The target was a CYTH domain-containing protein from Bacillaceae, possibly represented here by a single domain. Its binding site spanned exposed strands, neighbouring loops and a helix, and mixed charged side chains with small nonpolar patches.

Target sequence: MHQEIEIELKNLLTAAEFATVRAAFGLDDGAFFRQENYYFDTSSFALKEQAAALRIRAKEGRFTLTLKQTRADGSLLETHESITPSEAEALLAGAPLRGTIAVLLSEMGVNPQEVRYFGSLVTDRAEWPHEGGTLCLDHNRYLQREDYELEYEVDHVEAGEKRFLRLLGALGIPRRPAPNKIARFYARKKEMEERR

Starting design, an 87-residue minibinder: GLEEEIAATREFIEWAQSKLASQQGRKASLQAQLDDAEARYEAEGSLETKIEIGYLKEKILEAEDKIRLYQRKLSDAQARLAELLAQ

Predicted structure:
Amino acid sequence: MHQEIEIELKNLLTAAEFATVRAAFGLDDGAFFRQENYYFDTSSFALKEQAAALRIRAKEGRFTLTLKQTRADGSLLETHESITPSEAEALLAGAPLRGTIAVLLSEMGVNPQEVRYFGSLVTDRAEWPHEGGTLCLDHNRYLQREDYELEYEVDHVEAGEKRFLRLLGALGIPRRPAPNKIARFYARKKEMEERR
Amino acid sequence: GLEEEIAATREFIEWAQSKLASQQGRKASLQAQLDDAEARYEAEGSLETKIEIGYLKEKILEAEDKIRLYQRKLSDAQARLAELLAQ
């Protein structure tokens, strides 16, 4: 991986298909690593409506607060702040945002005091080589839901797609495109708010 | 069989070496960009440059995490290959 943009092919899996992939490639628990992301927005999804996102990522004892913004020219602006575990706990419990990110939120017309933690997305991922590319197997847990996906990172889309379809066919897995992980996360949150 | 296991382990080693080299190159490129941004921040002190520095520092940390991950995978696979070849 040398840039944020690689060619990725994605397929949703059932729990049984996830188990099939694990078995086919001999992936034990040690093949997986975990990443936890805690997401923040207003009750009206003000950040999402502006193609922005705010999260805390917890990894290896470090906590990073990140605001992602899509600028008018289509470029991404990422603002990162390292925070202590105590600060992360306070934010998850409802403490107001401060610092550079609070300033940026205000400039977007978003009151930092209205931005609250609303849910986490935990991913366990394994990755390994396959026919010149990299396969990634994800188990995602979020908002009282789980889903699974197989990703194939390639340097050439046409050849990669043929190899991916052949693999799926060999494993008895139908082609099943889906929105990306974050889109599924937000859709689940909206679904939960529309129910009792 | 043993021959298939040796071949698969060699392929994994090559893949891990490639991933490691890629992340080391990414880290070096990001470090150069960080050095430049820090020099610009010292000269002008803008909020925009401060945000850029924070971004670059985080990306360097992400590259370092990946480097450690692939170093571990490579070490484990090399040990596995040695074990297989001793059979």
């Amino acid at each position: 991986m040398h840039q944020e943009i690689e060619i990725e092919l994605k397929n949703l899996l059932t729990a049984a298909e996830f188990a099939t992939v694990r078995a086919a490639f001999g992936l034990d628990d040690g093949a997986f690593f975990r990443q936890e992301n805690y997401y923040f927005d207003t009750s009206s999804f003000a950040l999402k409506e502006q193609a922005a996102a705010l999260r805390i990522r917890a990894k290896e004892g470090r906590f990073t607060l990140t605001l992602k913004q899509t600028r008018a020219d289509g470029s991404l602006l990422e603002t990162h702040e390292s925070i202590t575990p105590s600060e992360a706990e306070a934010l998850l419990a409802g403490a107001p945002l401060r610092g550079t990110i609070a300033v940026l939120l205000s400039e977007m017309g978003v009151n930092p005091q209205e931005v609250r933690y609303f849910g986490s997305l935990v991913t366990d991922r394994a990755e390994w080589p396959h026919e010149g590319g990299t396969l990634c197997l994800d188990h995602n847990r979020y908002l009282q839901r789980e889903d699974y996906e197989l990703e194939y990172e390639v340097d050439h889309v046409e050849a990669g797609e043929k190899r991916f379809l052949r693999l799926l066919g060999a494993l008895g897995i139908p082609r099943r495109p889906a929105p990306n992980k974050i889109a599924r996360f937000y859709a689940r949150k909206k679904e939960m708010e529309e129910r009792r | 069989g043993l021959e298939e296991e040796i071949a698969a382990t060699r392929e994994f080693i090559e893949w891990a070496q490639s991933k490691l080299a890629s992340q080391q190159g990414r880290k070096a490129s990001l470090q150069a960009q960080l050095d430049d941004a820090e020099a610009r921040y010292e000269a002008e002190g803008s909020l925009e440059t401060k945000i850029e520095i924070g971004y670059l520092k985080e990306k360097i940390l992400e590259a370092e995490d990946k480097i450690r991950l692939y170093q571990r995978k490579l070490s484990d696979a090399q040990a596995r290959l040695a074990e297989l070849l001793a059979q």

All structures and binding effects described here were computed, and none was measured.

The binder engaged the target through two helices. On the first, F12 and W15 rested on the target segment around P129, and K19 paired with target E153. On the second, I51, Y55 and E58 met the target surface around T79 and H80, while D65 and R68 formed salt bridges nearby. Each variant was made from the working design, the best found up to that point, and compared with it.

## Variant 1: positions 23, 55 and 68

Q23E+Y55E+R68Y made predicted binding much weaker, and no reliable complex was obtained. Binder Y55 had lain against target E78 and H80, so glutamate there may have replaced ring packing with charge repulsion. R68Y also removed the charge that had paired with target E60.

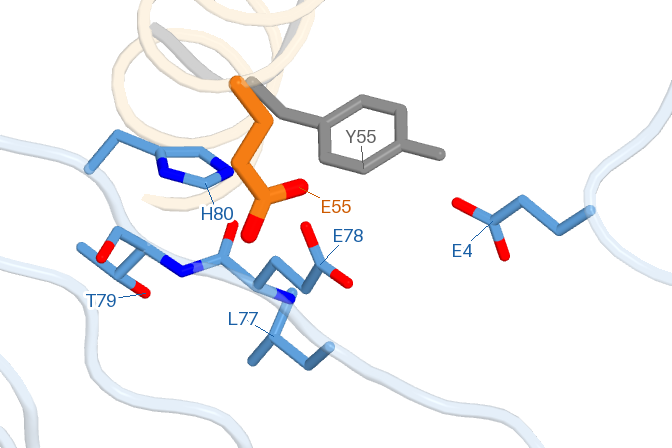
Y55E laid onto the earlier pose near target E78 and H80, with the old side chain gray, the new one orange and target residues blue. These views use one predicted model apiece and draw its polar contacts as dashes; the text counts only contacts that most of the models share.

## Variant 2: four sites on the second helix

L47I+E58Q+L61K+K66E came out far behind in the prediction, without a dependable binding mode. Binder E58 had hydrogen-bonded to target T64, and L61 had grazed target R62, where a lysine might be repelled. No single substitution could be blamed.

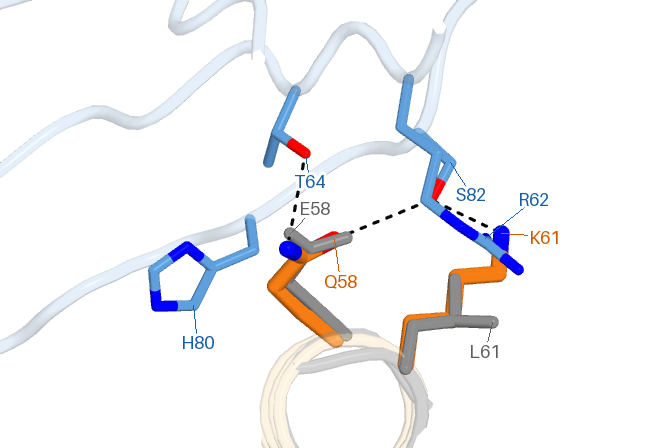
E58Q and L61K with target R62, T64, H80 and S82.

## Variant 3: position 73

With K73F, predicted affinity was higher. The lysine had only brushed the target, whereas phenylalanine settled against target E127, W128, P129 and T134, probably because a flat ring covered this patch better than a flexible, charged chain. The pose shifted, and binder W15 moved from that patch toward target G132 and G133, hydrogen-bonding to the G132 backbone. This variant became the working design.

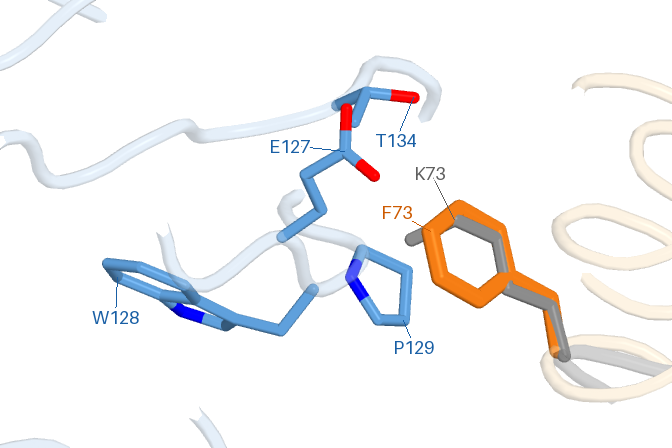
K73F beside target E127, W128, P129 and T134, with the old binder laid onto the new pose.

## Variant 4: position 47

L47R had a strongly negative predicted effect. The leucine had rested on target T100, and with arginine the complex could not be modelled reliably. Loss of a compact nonpolar contact may have mattered in this background, but the contacts did not establish a cause.

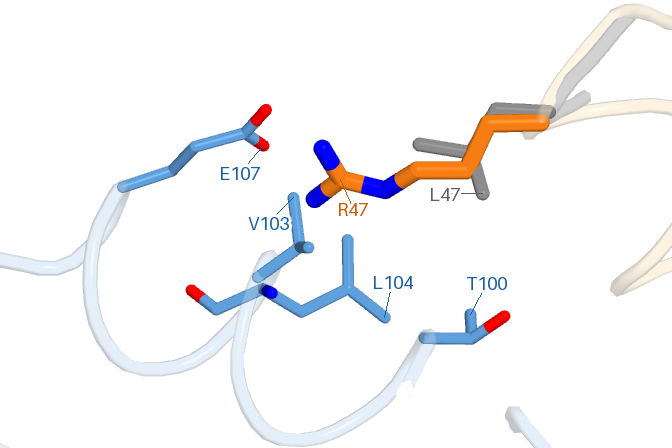
L47R laid onto the earlier pose near target T100, V103, L104 and E107.

## Variant 5: position 50

K50Y weakened the modelled interaction. Tyrosine lay against target T100, which the lysine had scarcely reached, so the contacts did not explain the decline.

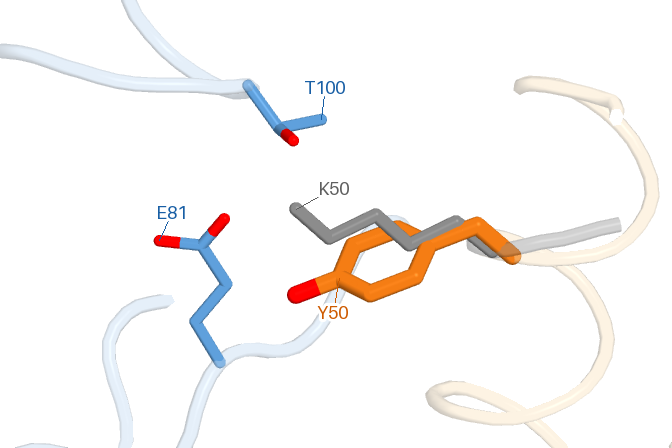
K50Y with target E81 and T100.

## Variant 6: positions 12, 33 and 47

F12E+Q33E+L47R came out far ahead in the prediction and was carried forward. Binder R47 kept the contact with target T100 and added a salt bridge to target E107, a role suited to its long aliphatic stem and charged tip. Binder E12 still touched target P129, W15 regained contact with that proline, and E33 only grazed target H2. Since L47R alone had been strongly unfavorable, any benefit apparently depended on the accompanying substitutions.

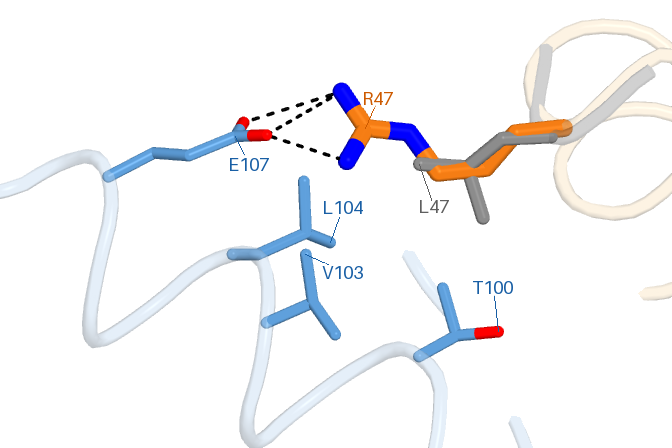
L47R with target T100, V103, L104 and E107.

## Variant 7: positions 19, 33, 61 and 72

Predicted affinity was much lower for K19Q+E33D+L61F+R72Y, which had no credible placement on the target. Binder K19 had by now paired with target D155, a salt bridge that glutamine could not form. The backbone hydrogen bond from binder R72 to target E127 and the fit of binder L61 against target R62 may also have suffered.

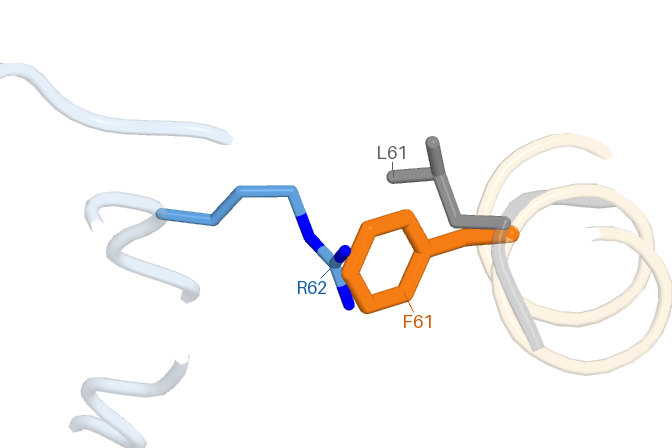
L61F laid onto the earlier pose beside target R62.

## Variant 8: positions 29, 58 and 66

For S29T+E58F+K66A, the modelled interaction became much weaker and the pose uncertain. Phenylalanine could not reproduce the hydrogen bond from binder E58 to target T64, nor alanine the salt bridge from binder K66 to target E153. Either loss could have contributed, as could added bulk at binder position 29, against target H2.

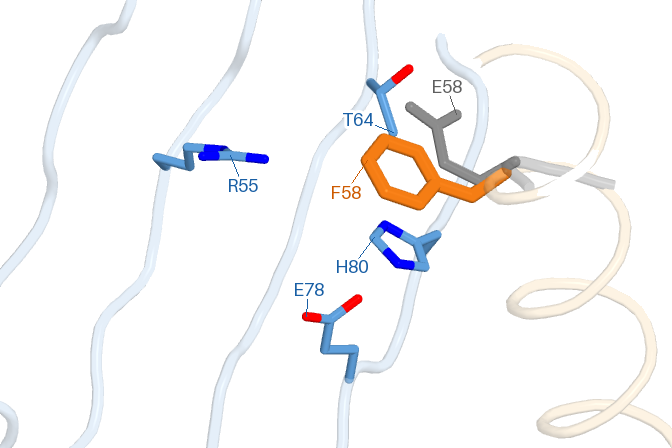
E58F laid onto the earlier pose near target R55, T64, E78 and H80.

## Variant 9: positions 33, 47, 58 and 73

The predicted effect of E33K+R47K+E58A+F73A was strongly negative, leaving no trustworthy complex. The alanines removed the binder's ring over target P129 and its carboxylate beside target T64 and H80. These truncations seemed likelier causes than R47K, which preserved the charge facing target E107, although none was tested alone.

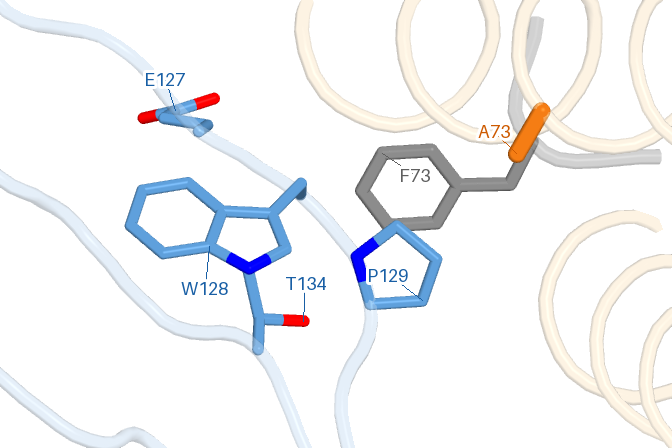
F73A with target E127, W128, P129 and T134.

## Variant 10: positions 19, 51 and 69

K19F+I51V+L69F fell far behind in the prediction, and its binding mode was unresolved. K19F removed the partner of target D155, I51V shortened a side chain touching target T79 and T100, and L69F enlarged one beside target E127. Lost charge pairing and altered fit were both plausible causes.

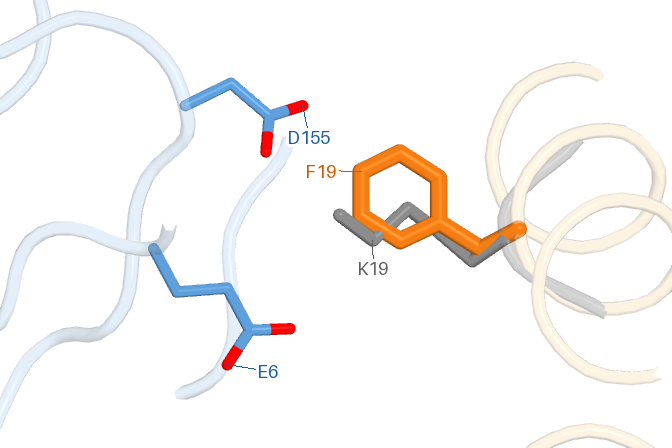
K19F laid onto the earlier pose near target E6 and D155.

## Variant 11: positions 23, 47 and 73

Q23A+R47L+F73W lowered predicted affinity. Alanine lost the hydrogen bond to target E4, and leucine retained target T100 but gave up the salt bridge to E107. Tryptophan covered the same patch as phenylalanine, yet binder L69 and R72 lost their contacts with target E127, perhaps displaced by the larger ring.

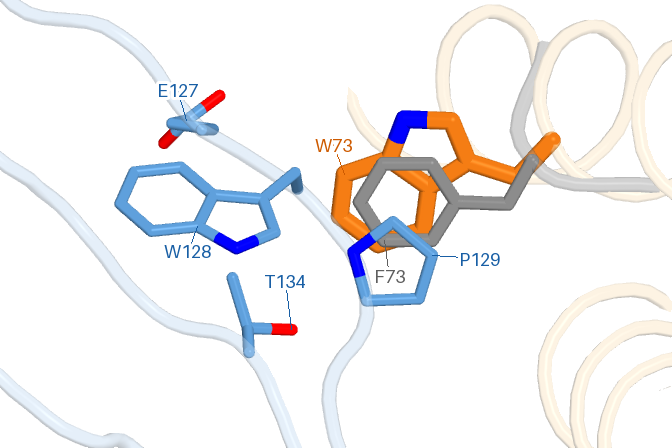
F73W with target E127, W128, P129 and T134.

## Variant 12: positions 11, 36, 50 and 69

Predicted binding was stronger with E11R+D36E+K50Y+L69R, which became the working design. Binder R69 formed salt bridges with target E127 and E153 and lay against T134, suggesting that this acidic area suited a cation despite the nearby target R125. Binder Y50 touched target T100 and now also hydrogen-bonded to E81, a contact absent when K50Y was tried alone. Binder R11 and E36 made no lasting contact.

Elsewhere, binder K66 switched from target E153 to E6, while binder R68 and R72 gained salt bridges to target E60 and E127, respectively. The improvement could be credited only to the combination.

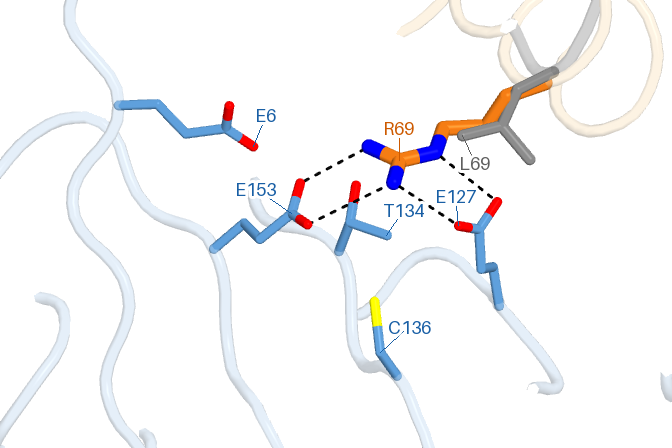
L69R with target E6, E127, T134, C136 and E153.

## Variant 13: positions 19, 68 and 72

K19Y+R68Y+R72N greatly weakened the modelled interaction. The original residues had paired with target D155, E60 and E127, respectively, and their neutral replacements made little or no contact. The pose shifted, taking binder W15 toward target H130 and E131 and away from its G132 hydrogen bond. Although binder K66 found target E127, the result suggested that the lost charges had helped hold the binder in register.

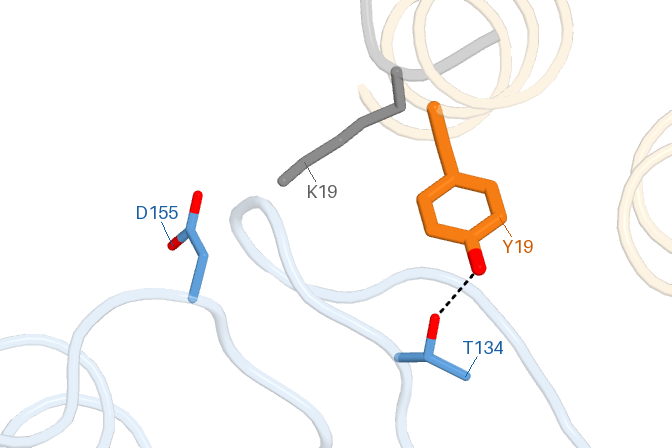
K19Y with target T134 and D155.

## Variant 14: positions 23, 47, 54 and 55

The predicted effect of Q23H+R47F+G54Q+Y55H was negative. Binder F47 rested on target T100 and L104 but could not pair with E107, and H55 only skimmed target H80, where tyrosine had sat closely. Binder H23 hydrogen-bonded to target E6 instead of E4, Q54 added little, and Y70 gained a hydrogen bond to target T134. The new contacts apparently did not offset the losses.

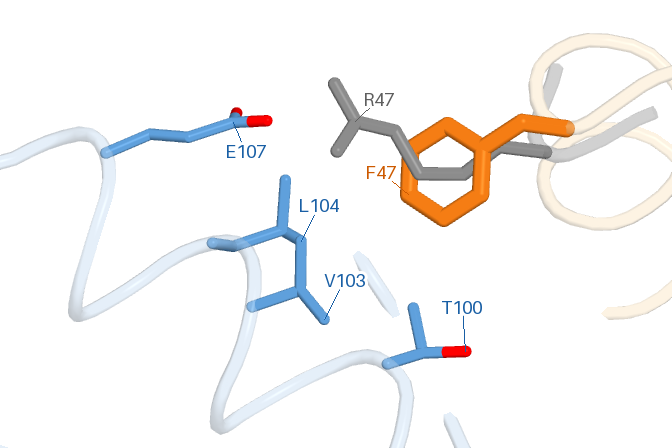
R47F with target T100, V103, L104 and E107.

## Variant 15: positions 23, 50, 61 and 69

Q23R+Y50S+L61A+R69Y gave much lower predicted affinity. Serine lost contact with target E81 and T100, and alanine hardly reached target R62. Binder Y69 touched target E127 and bonded to its backbone, but lacked the arginine's salt bridges, and binder K19 parted from target D155. New pairings of binder R23 with target E4 and binder K66 with target E127 seemed insufficient compensation.

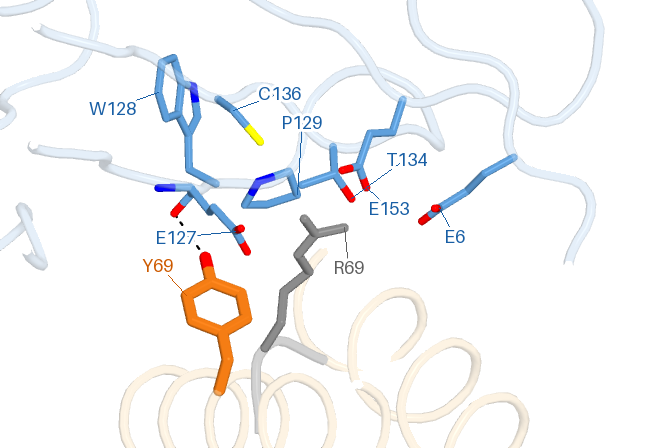
R69Y near target E6, E127, P129, T134 and E153.

## Variant 16: position 58

E58R came out behind in the prediction. Arginine kept the contact with target H80 and paired with target E78, but also approached the positively charged target R57, while binder Y55 lost its hold on H80. Repulsion and displaced packing may have outweighed the new salt bridge.

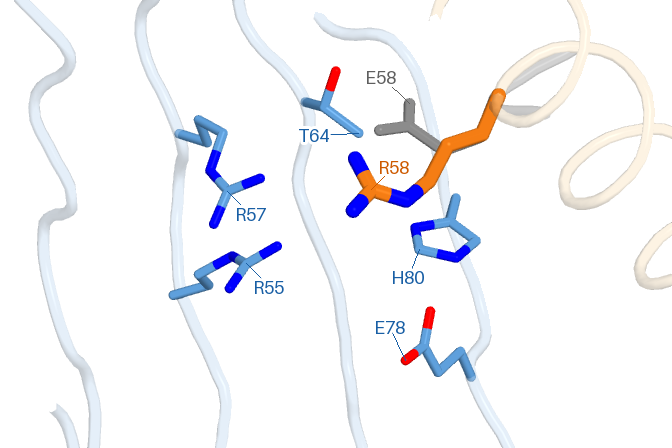
E58R with target R55, R57, T64, E78 and H80.

## Variant 17: positions 50, 54, 65 and 73

With Y50I+G54E+D65N+F73M, predicted binding was far weaker and no convincing pose emerged. The binder lost the rings that had met target E81 and P129, along with the charge that had paired D65 with target K59. G54E also added bulk near target H80. These effects could not be separated.

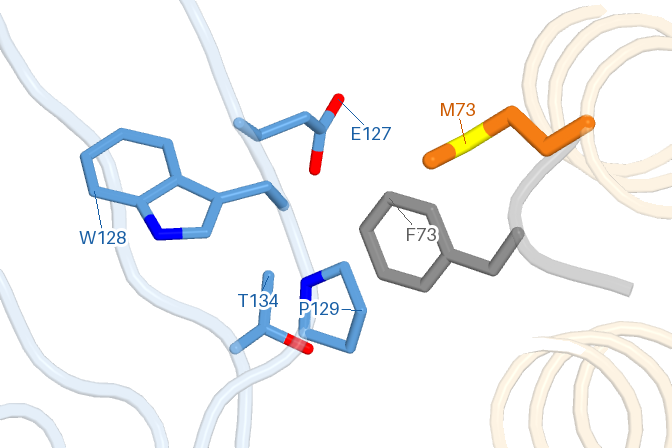
F73M with target E127, W128, P129 and T134.

## Variant 18: positions 30, 58, 68 and 69

L30I+E58Q+R68S+R69E had a large negative predicted effect, with no reliable bound structure. R69E put a negative charge where the binder had faced target E127 and E153, making repulsion a likely contributor. R68S removed the partner of target E60, and E58Q neutralized the residue beside target H80.

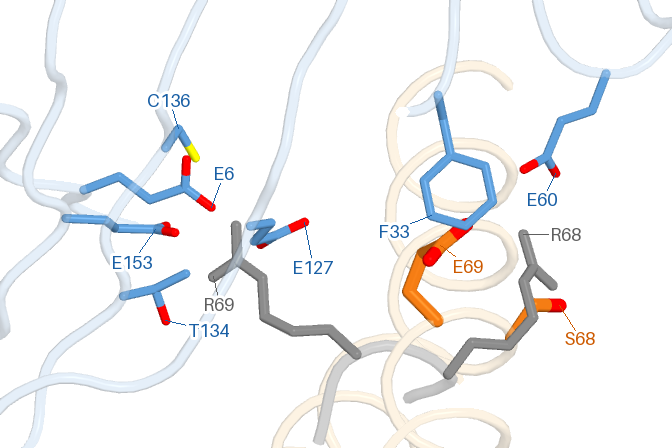
R69E and R68S near target E60, E127, T134 and E153.

## The resulting design and its interface

Variant 12 was the best overall, combining K73F, F12E+Q33E+L47R and E11R+D36E+K50Y+L69R. Its predicted binding was much stronger than that of the starting design, and its interface was modelled with confidence.

Final sequence: GLEEEIAATRREIEWAQSKLASQQGRKASLQAELDEAEARYEAEGSRETYIEIGYLKEKILEAEDKIRRYQRFLSDAQARLAELLAQ

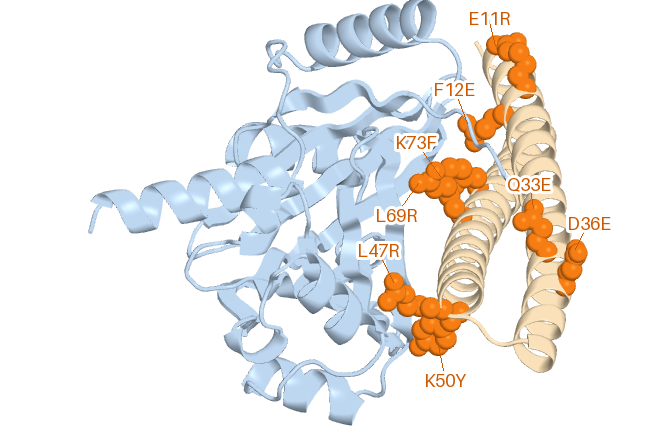
The final complex, with the target pale blue, the binder pale orange and side chains that differ from the start as orange spheres.

The predictions favored aromatic side chains over the target's exposed patches. The clearest case was binder F73 against target E127, W128, P129 and T134, the only gain isolated by a single substitution. Binder W15 covered the adjacent target G132 and G133, while Y55 lay on target H80 and I51 on target T79.

Around these contacts, the predictions favored positive binder residues facing target carboxylates: K19 at D155, K66 at E6, R68 at E60, R69 at E127 and E153, and R72 at E127. Binder D65 supplied the opposite polarity at target K59. Binder R47 near target E107 and Y50 near target E81 were favored only in combinations, each having lowered predicted affinity when introduced alone.

The predictions argued against arginine in place of binder E58 and, on the weaker evidence of combined substitutions, against replacing the rings at binder positions 50, 55 and 73 or neutralizing or reversing the charges facing the target's acidic residues.